The binder, a nanobody, covers a mostly β-strand surface on a fibronectin type-III domain of human usherin, where hydrophobic side chains lie among serines, threonines and asparagines. Structures and binding effects here are all computed, and no design has been made or tested.

Target sequence: GTVNVFVKTQGSRKAHVRWEAPFRPNGLLTHSVLFTGIFYVDPVGNNYTLLNVTKVMYSGEETNLWVLIDGLVPFTNYTVQVNISNSQGSLITDPITIAMPPG

Starting binder: QVQLQESGGGLVQAGGSLRLSCAASGRTSSILLIGWFRQAPGKEREFVATVIWNGGSPVYADFVKGRFTLSRDNAKNMVYLQMNSLKPEDTAVYYCGAIVSGGIIQDASGIKYWGQGTQVTVSS

Predicted complex (target, then binder):
């Protein structure tokens, strides 16, 4: 089935991500929220370099179909997708692009 | 558990091409992100290209500049890196890497798995 994702910025560094899952089979589903865009990437433990990468921002077994994501870079664009998986397989949502406001 | 095995490395002249393969096995439904990293002697392992396992467009490091193409065959649990226009500075061990979800782990970064690596050597 189709999985809808809704994303709304909260300030310059956070985004609220909500999704609708299709009918659930028996068993637990893992929900993972992936952002693609510019992040501070730290090769030695400091925020050192801005790189365009895909980052897993959240992963958990939840009954709530939303999460508040932190750590985004102001004044950049992100593509957001949600992965929903169990032992039988996984599905990925269509990408949604958001623009973070300036800081 | 996820296991990753690389193949396809070798010696090639500058300007040449190689295709790397990564076979994923085990609990592949847990894979979130998979891709290629490389490490030259005396340097840190650096990102080359990644893709969301079950969808999305690949993301490439800036130095790739269109020379490498990441593709996948999910039916065979394979990820490929087509490397064209190779330069001596591309010489490195290339690793397949994956980030997976953990059932009871509450870590947003997930669990990382690495292959053994495959050597790519580019001579002038």
């Amino acid at each position: 089935g189709t999985v809808n994702v809704f994303v709304k910025t909260q300030g310059s560094r956070k985004a609220h991500v909500r999704w609708e899952a299709p009918f659930r089979p028996n068993g637990l589903l893992t929900h993972s929220v992936l952002f693609t865009g510019i992040f501070y990437v730290d090769p030695v433990g400091n925020n050192y370099t801005l790189l365009n990468v895909t980052k897993v921002m959240y992963s958990g077994e939840e009954t709530n179909l939303w999460v508040l994501i932190d750590g985004l870079v102001p004044f950049t664009n992100y593509t957001v997708q949600v992965n929903i998986s169990n032992s039988q397989g996984s599905l990925i949502t269509d990408p949604i692009t958001i623009a973070m406001p300036p800081g | 558990q996820v296991q990753l095995q690389e193949s396809g490395g070798g010696l090639v002249q500058a300007g040449g091409s190689l295709r790397l393969s990564c076979a994923a096995s085990g609990r592949t439904s847990s894979i979130l992100l998979i891709g290629w990293f490389r490490q030259a002697p005396g340097k840190e392992r650096e990102f080359v290209a990644t893709v969301i396992w079950n969808g999305g467009s690949p993301v490439y490091a800036d130095f790739v500049k269109g020379r490498f193409t990441l593709s996948r065959d999910n039916a065979k649990n394979m990820v490929y890196l087509q490397m064209n226009s190779l330069k001596p500075e591309d010489t490195a061990v290339y690793y397949c890497g994956a980030i997976v979800s953990g059932g009871i782990i509450q870590d947003a970064s997930g669990i990382k798995y690495w292959g053994q690596g495959t050597q790519v050597t580019v001579s002038s």

Numbering is sequential along each chain and follows no antibody scheme. In CDR1, binder S29 hydrogen-bonds to the backbone of target N86 and touches G89, binder L32 rests against target S32, V56 and N83, and binder L33 meets target T54. In CDR2, binder I52 contacts target L34, T54 and I92, binder N54 hydrogen-bonds to target S90 and touches I92, and binder V59 meets target N52. The binder's framework F47 lies against target V53.

Every replacement is in the binder. Each trial is built on and compared with the template, the best design so far.

Trial 1, S29R+I99P+S109N, is far inferior by the score. Binder S29 has the hydrogen bond to target N86, while in CDR3 I99 only grazes target V56 and S109 makes no lasting contact. The variant has no reliable placement on the target. Arginine's length or proline's backbone restriction could be responsible, but the replacements cannot be separated.

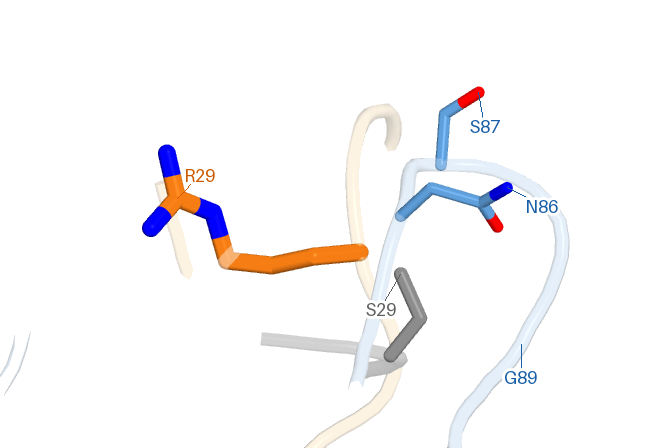
S29R near target N86, S87 and G89, with the variant laid onto the template's pose, the old side chain gray, the new one orange and the target's residues blue. Dashes in these pictures mark polar contacts in a single prediction; a bond that most other predictions lack is treated as absent in the text.

Trial 2, S29F+I52S+I105Y, is predicted to bind much more weakly, and its position on the target is uncertain. Phenylalanine gives up the hydroxyl of binder S29, and serine removes most of the hydrocarbon that I52 presents to target L34, T54 and I92. Binder I105 has no steady contact to lose. The lost packing at 52 is a plausible but unisolated cause.

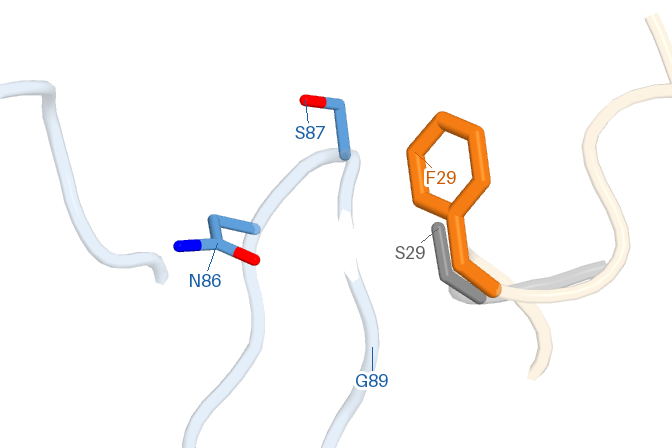
S29F near target N86, S87 and G89, superimposed on the template's pose.

With L33Y in trial 3, computed binding goes down sharply. Binder L33 sits against target T54, and with tyrosine no dependable complex emerges. This single replacement suggests that the site has little room for a long, rigid ring with a polar tip.

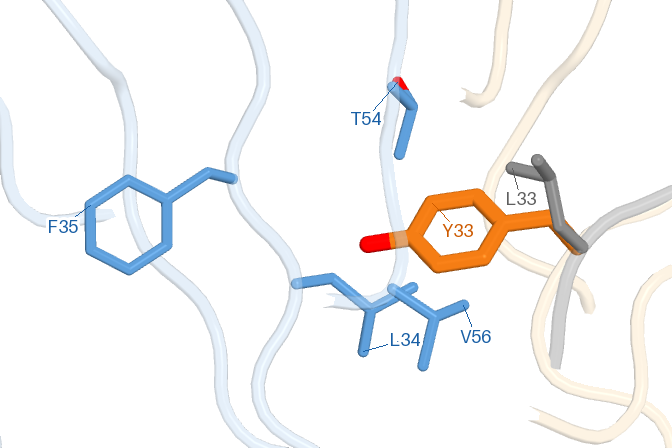
L33Y overlaid on the template's pose beside target L34, F35, T54 and V56.

Trial 4, V59H, is predicted to impair binding severely. Binder V59 makes a compact contact with target N52, whereas the histidine variant cannot be placed with confidence. Histidine could in principle hydrogen-bond to an asparagine, but its ring may fit this spot poorly.

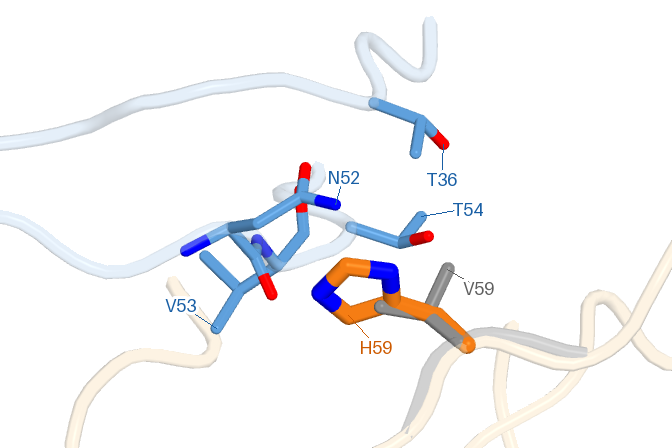
V59H overlaid on the template's pose beside target T36, N52, V53 and T54.

In trial 5, I52L+G103D scores as far inferior and leaves the binding arrangement unresolved. Leucine keeps the size of I52 but moves its branch, which may spoil the fit against target L34, T54 and I92. Binder G103 has no stable contact, though aspartate there adds charge and restricts CDR3. Either could account for the loss.

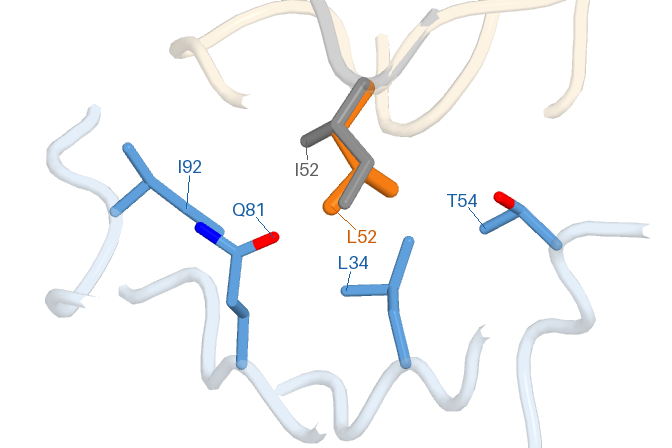
I52L with target L34, T54, Q81 and I92, superimposed on the template's pose.

Trial 6 makes I52F alone, and computed binding falls steeply. The isoleucine's contacts with target L34, T54 and I92 give way to an uncertain placement. Since phenylalanine is also hydrophobic, size and shape appear to matter here.

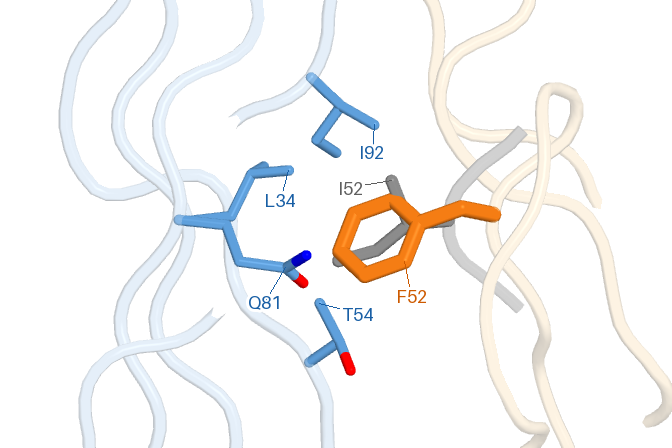
I52F with target L34, T54, Q81 and I92.

Trial 7, I105Q, is predicted to improve binding. Neither isoleucine nor glutamine at this CDR3 position holds a contact with the target, but binder S101 now rests against target T30. The polar side chain may let the loop settle differently, an indirect effect that the contacts do not establish. I105Q enters the template.

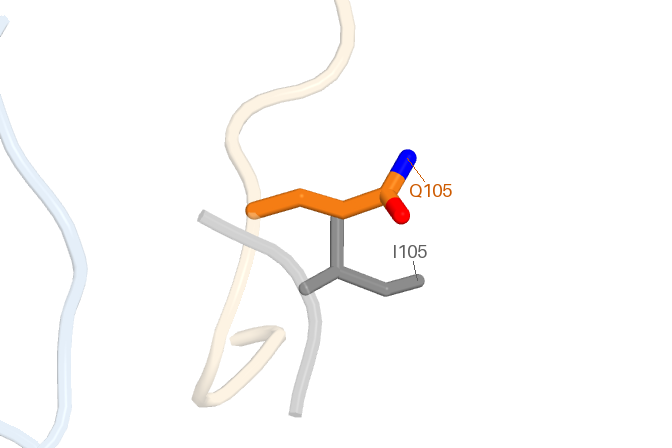
I105Q, with no target residue close enough to be drawn.

For trial 8, N54G, computed binding goes down. Binder N54 hydrogen-bonds to target S90 and leans on I92, while glycine loses the bond and only brushes I92. Binder V59 gains contact with target V53, apparently too little to make up for the missing amide.

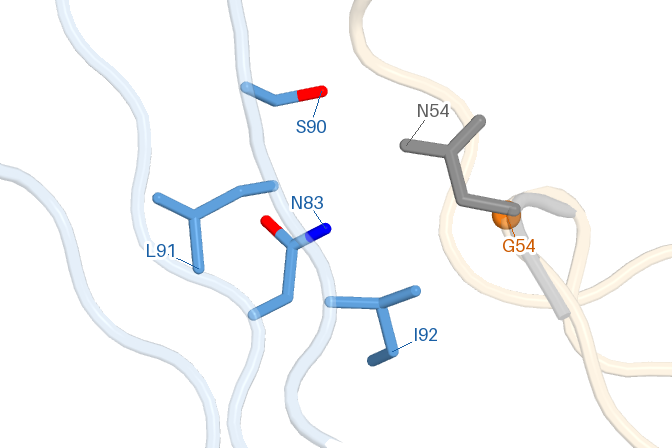
N54G with target N83, S90, L91 and I92.

Trial 9, S29A+I52V+G102F, is far inferior by the score, with no trustworthy placement. In the current template, binder S29 lies against target G89, I52 still meets target L34, T54 and I92, and G102 skims target S59. Valine trims the hydrophobic contact and phenylalanine adds bulk to a flexible loop, but no share of the loss can be assigned.

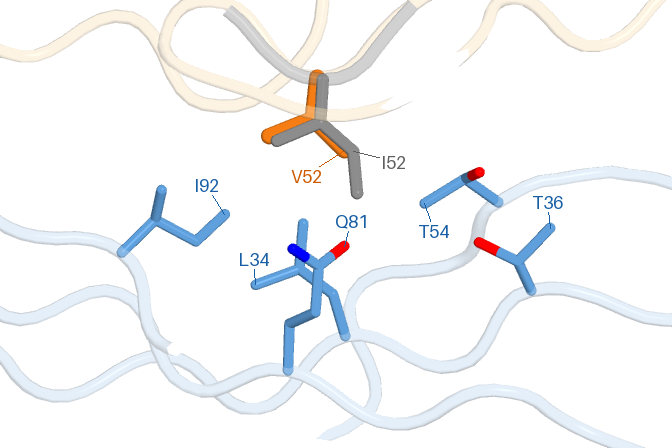
I52V with target L34, T36, T54, Q81 and I92.

N54E+V59Q+G103S, trial 10, is predicted to bind far more weakly, and no clear complex forms in the model. Glutamate puts a longer, charged group where binder N54 bonds to target S90. Glutamine lengthens the side chain facing target N52, and serine replaces a glycine that lightly touches target S59 and G60. Any of these might disturb the fit.

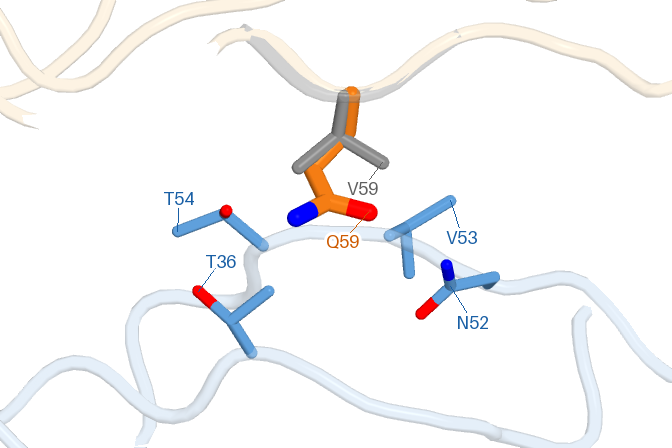
V59Q overlaid on the template's pose beside target T36, N52, V53 and T54.

Trial 11, I52W, is predicted to impair binding greatly. The contacts with target L34, T54 and I92 have no dependable counterpart in the variant. As with phenylalanine, the likely difficulty is a broad ring in a space suited to a branched aliphatic group.

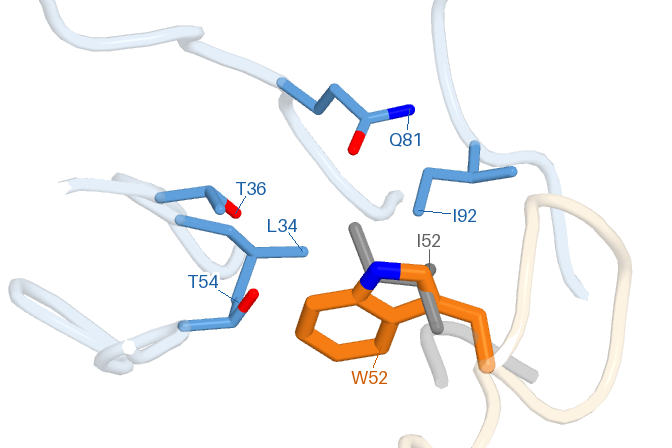
I52W with target L34, T36, T54, Q81 and I92.

Computed binding drops heavily in trial 12, L32N+S101Y, and the placement becomes uncertain. Asparagine makes polar the side chain that lies against target S32, V56 and N83. Tyrosine replaces a small serine that touches target T30 and hydrogen-bonds to S85 in the template. Both alter existing contacts, so neither can be singled out.

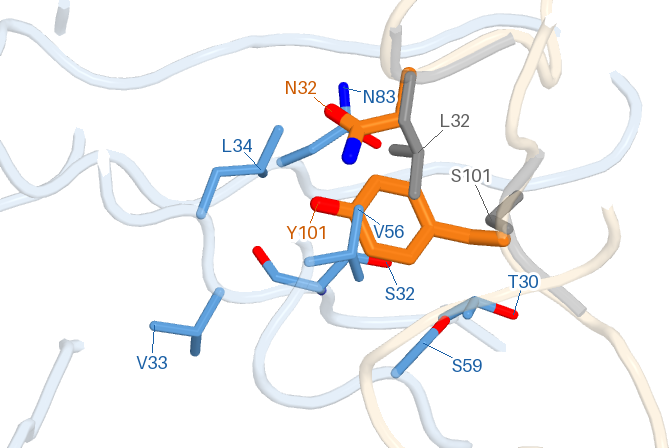
S101Y and L32N superimposed on the template's pose, with target T30, S32, V33, L34, V56, S59 and N83.

Trial 13, S29F+I34V, is predicted to bind more tightly. Where binder S29 meets only target G89, phenylalanine spreads across N86, S87 and G89. Binder position 34 stays off the target with either residue. The broader contact is a reasonable explanation, although I34V may contribute. The result also suggests that S29F alone does not explain trial 2. Both replacements join the template.

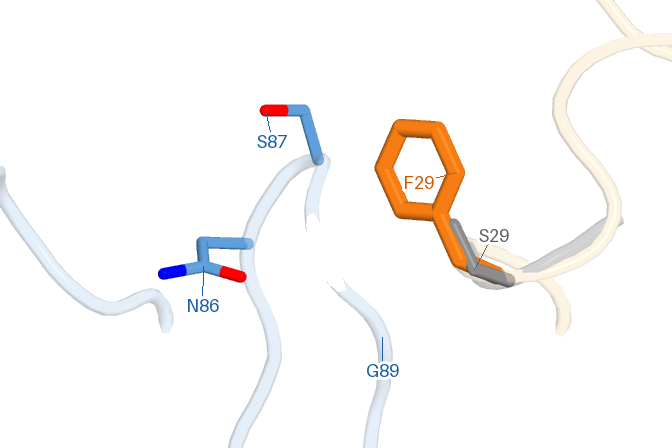
S29F with target N86, S87 and G89.

Trial 14, F29Y+L32F, proves far inferior by the score and yields no reliable arrangement. Tyrosine adds a hydroxyl to the ring lying on target N86, S87 and G89, and phenylalanine enlarges the side chain against target S32, V56 and N83. Crowding at binder 32 is possible, but so is a cost from the hydroxyl.

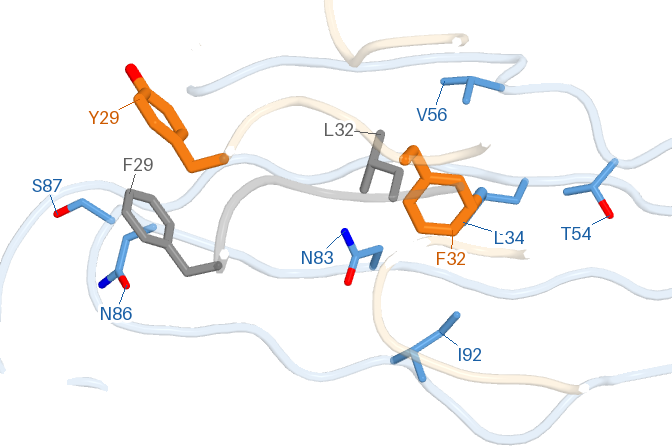
L32F and F29Y with target L34, T54, V56, N83, N86, S87 and I92.

With L32T+N54Y in trial 15, computed binding goes far down. Threonine touches target L34 and N83 and hydrogen-bonds to N83, but gives up leucine's contacts with target S32 and V56. Tyrosine lies against target S90 and I92 without asparagine's bond to S90. Binder V59 also reaches target V53. The new contacts seem a poor exchange for the old ones.

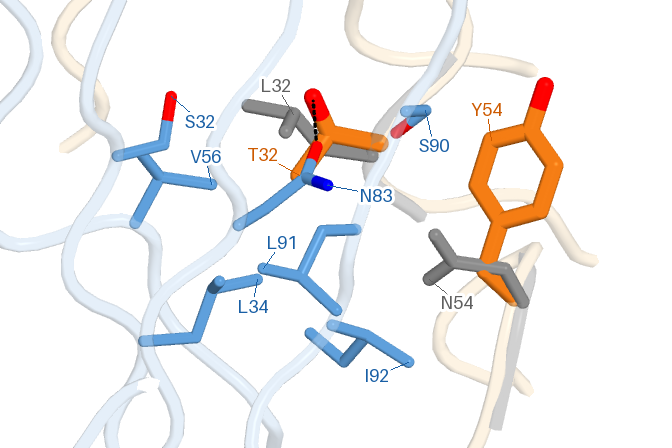
L32T and N54Y with target S32, L34, V56, N83, S90, L91 and I92.

Trial 16, L32A+N54D, is predicted to weaken binding drastically, leaving the placement in doubt. Alanine is probably too short to match leucine's reach to target S32, V56 and N83. Aspartate keeps asparagine's shape but loses its hydrogen-bond donor and brings charge near target S90 and I92. Their separate effects are unknown.

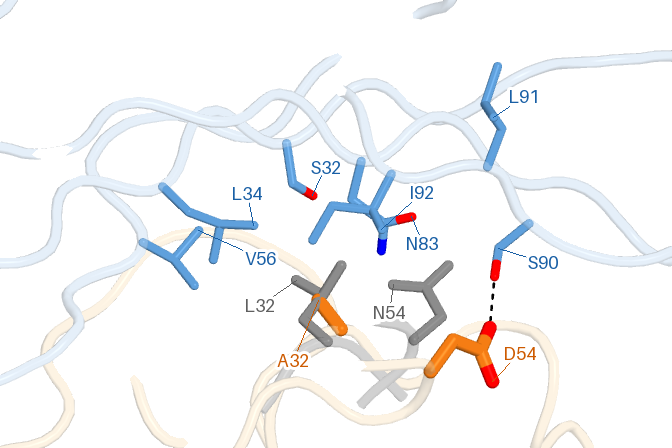
L32A and N54D with target S32, L34, V56, N83, S90, L91 and I92.

Trial 17, L33I+P58A+I104D, is superior by the score. Isoleucine keeps the contact with target T54 and adds K55, while binder positions 58 and 104 hold no contact before or after. Binder N54 gains a hydrogen bond to target N83, and binder V59 reaches target V53. Meanwhile, binder I52 loses target I92 and binder I99 loses target V56. The interface seems to shift as a whole, and no single replacement can take the credit. All three are kept.

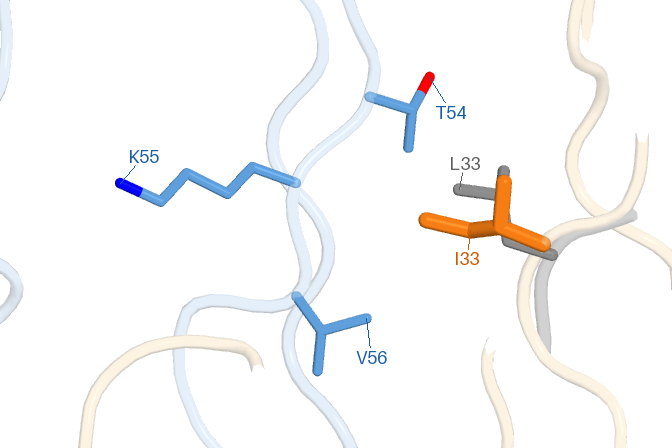
L33I with target T54, K55 and V56.

The best design overall carries S29F+L33I+I34V+P58A+I104D+I105Q. It is predicted to bind much more tightly than the start, and its interface is modelled with confidence.

Final binder: QVQLQESGGGLVQAGGSLRLSCAASGRTFSILIVGWFRQAPGKEREFVATVIWNGGSAVYADFVKGRFTLSRDNAKNMVYLQMNSLKPEDTAVYYCGAIVSGGDQQDASGIKYWGQGTQVTVSS

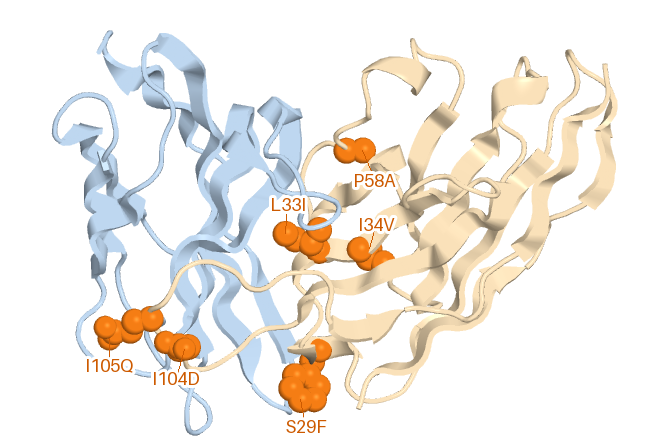
The whole final complex, with the target pale blue, the binder pale orange and the side chains that differ from the start as orange spheres.

On this target, the predictions favor closely fitting aliphatic side chains over the strands: binder L32 against target S32, V56 and N83, binder I33 against target T54 and K55, binder I52 against target L34 and T54, and binder V59 against target N52 and V53. At the edge, they favor phenylalanine at binder 29 over target N86 and S87, and a neutral asparagine at binder 54 that hydrogen-bonds to target N83 and S90 beside I92. Binder framework residues F47 and E44 touch target V53 and V44 respectively, though neither is varied. Away from direct contact, polar residues suit binder 105 and possibly 104.

The predictions argue most clearly against rings at binder 33, 52 and 59, and against removing the side chain at 54. Every variant that replaces binder L32 or I52 fares poorly, so both are best kept, although much of that evidence comes from combined replacements.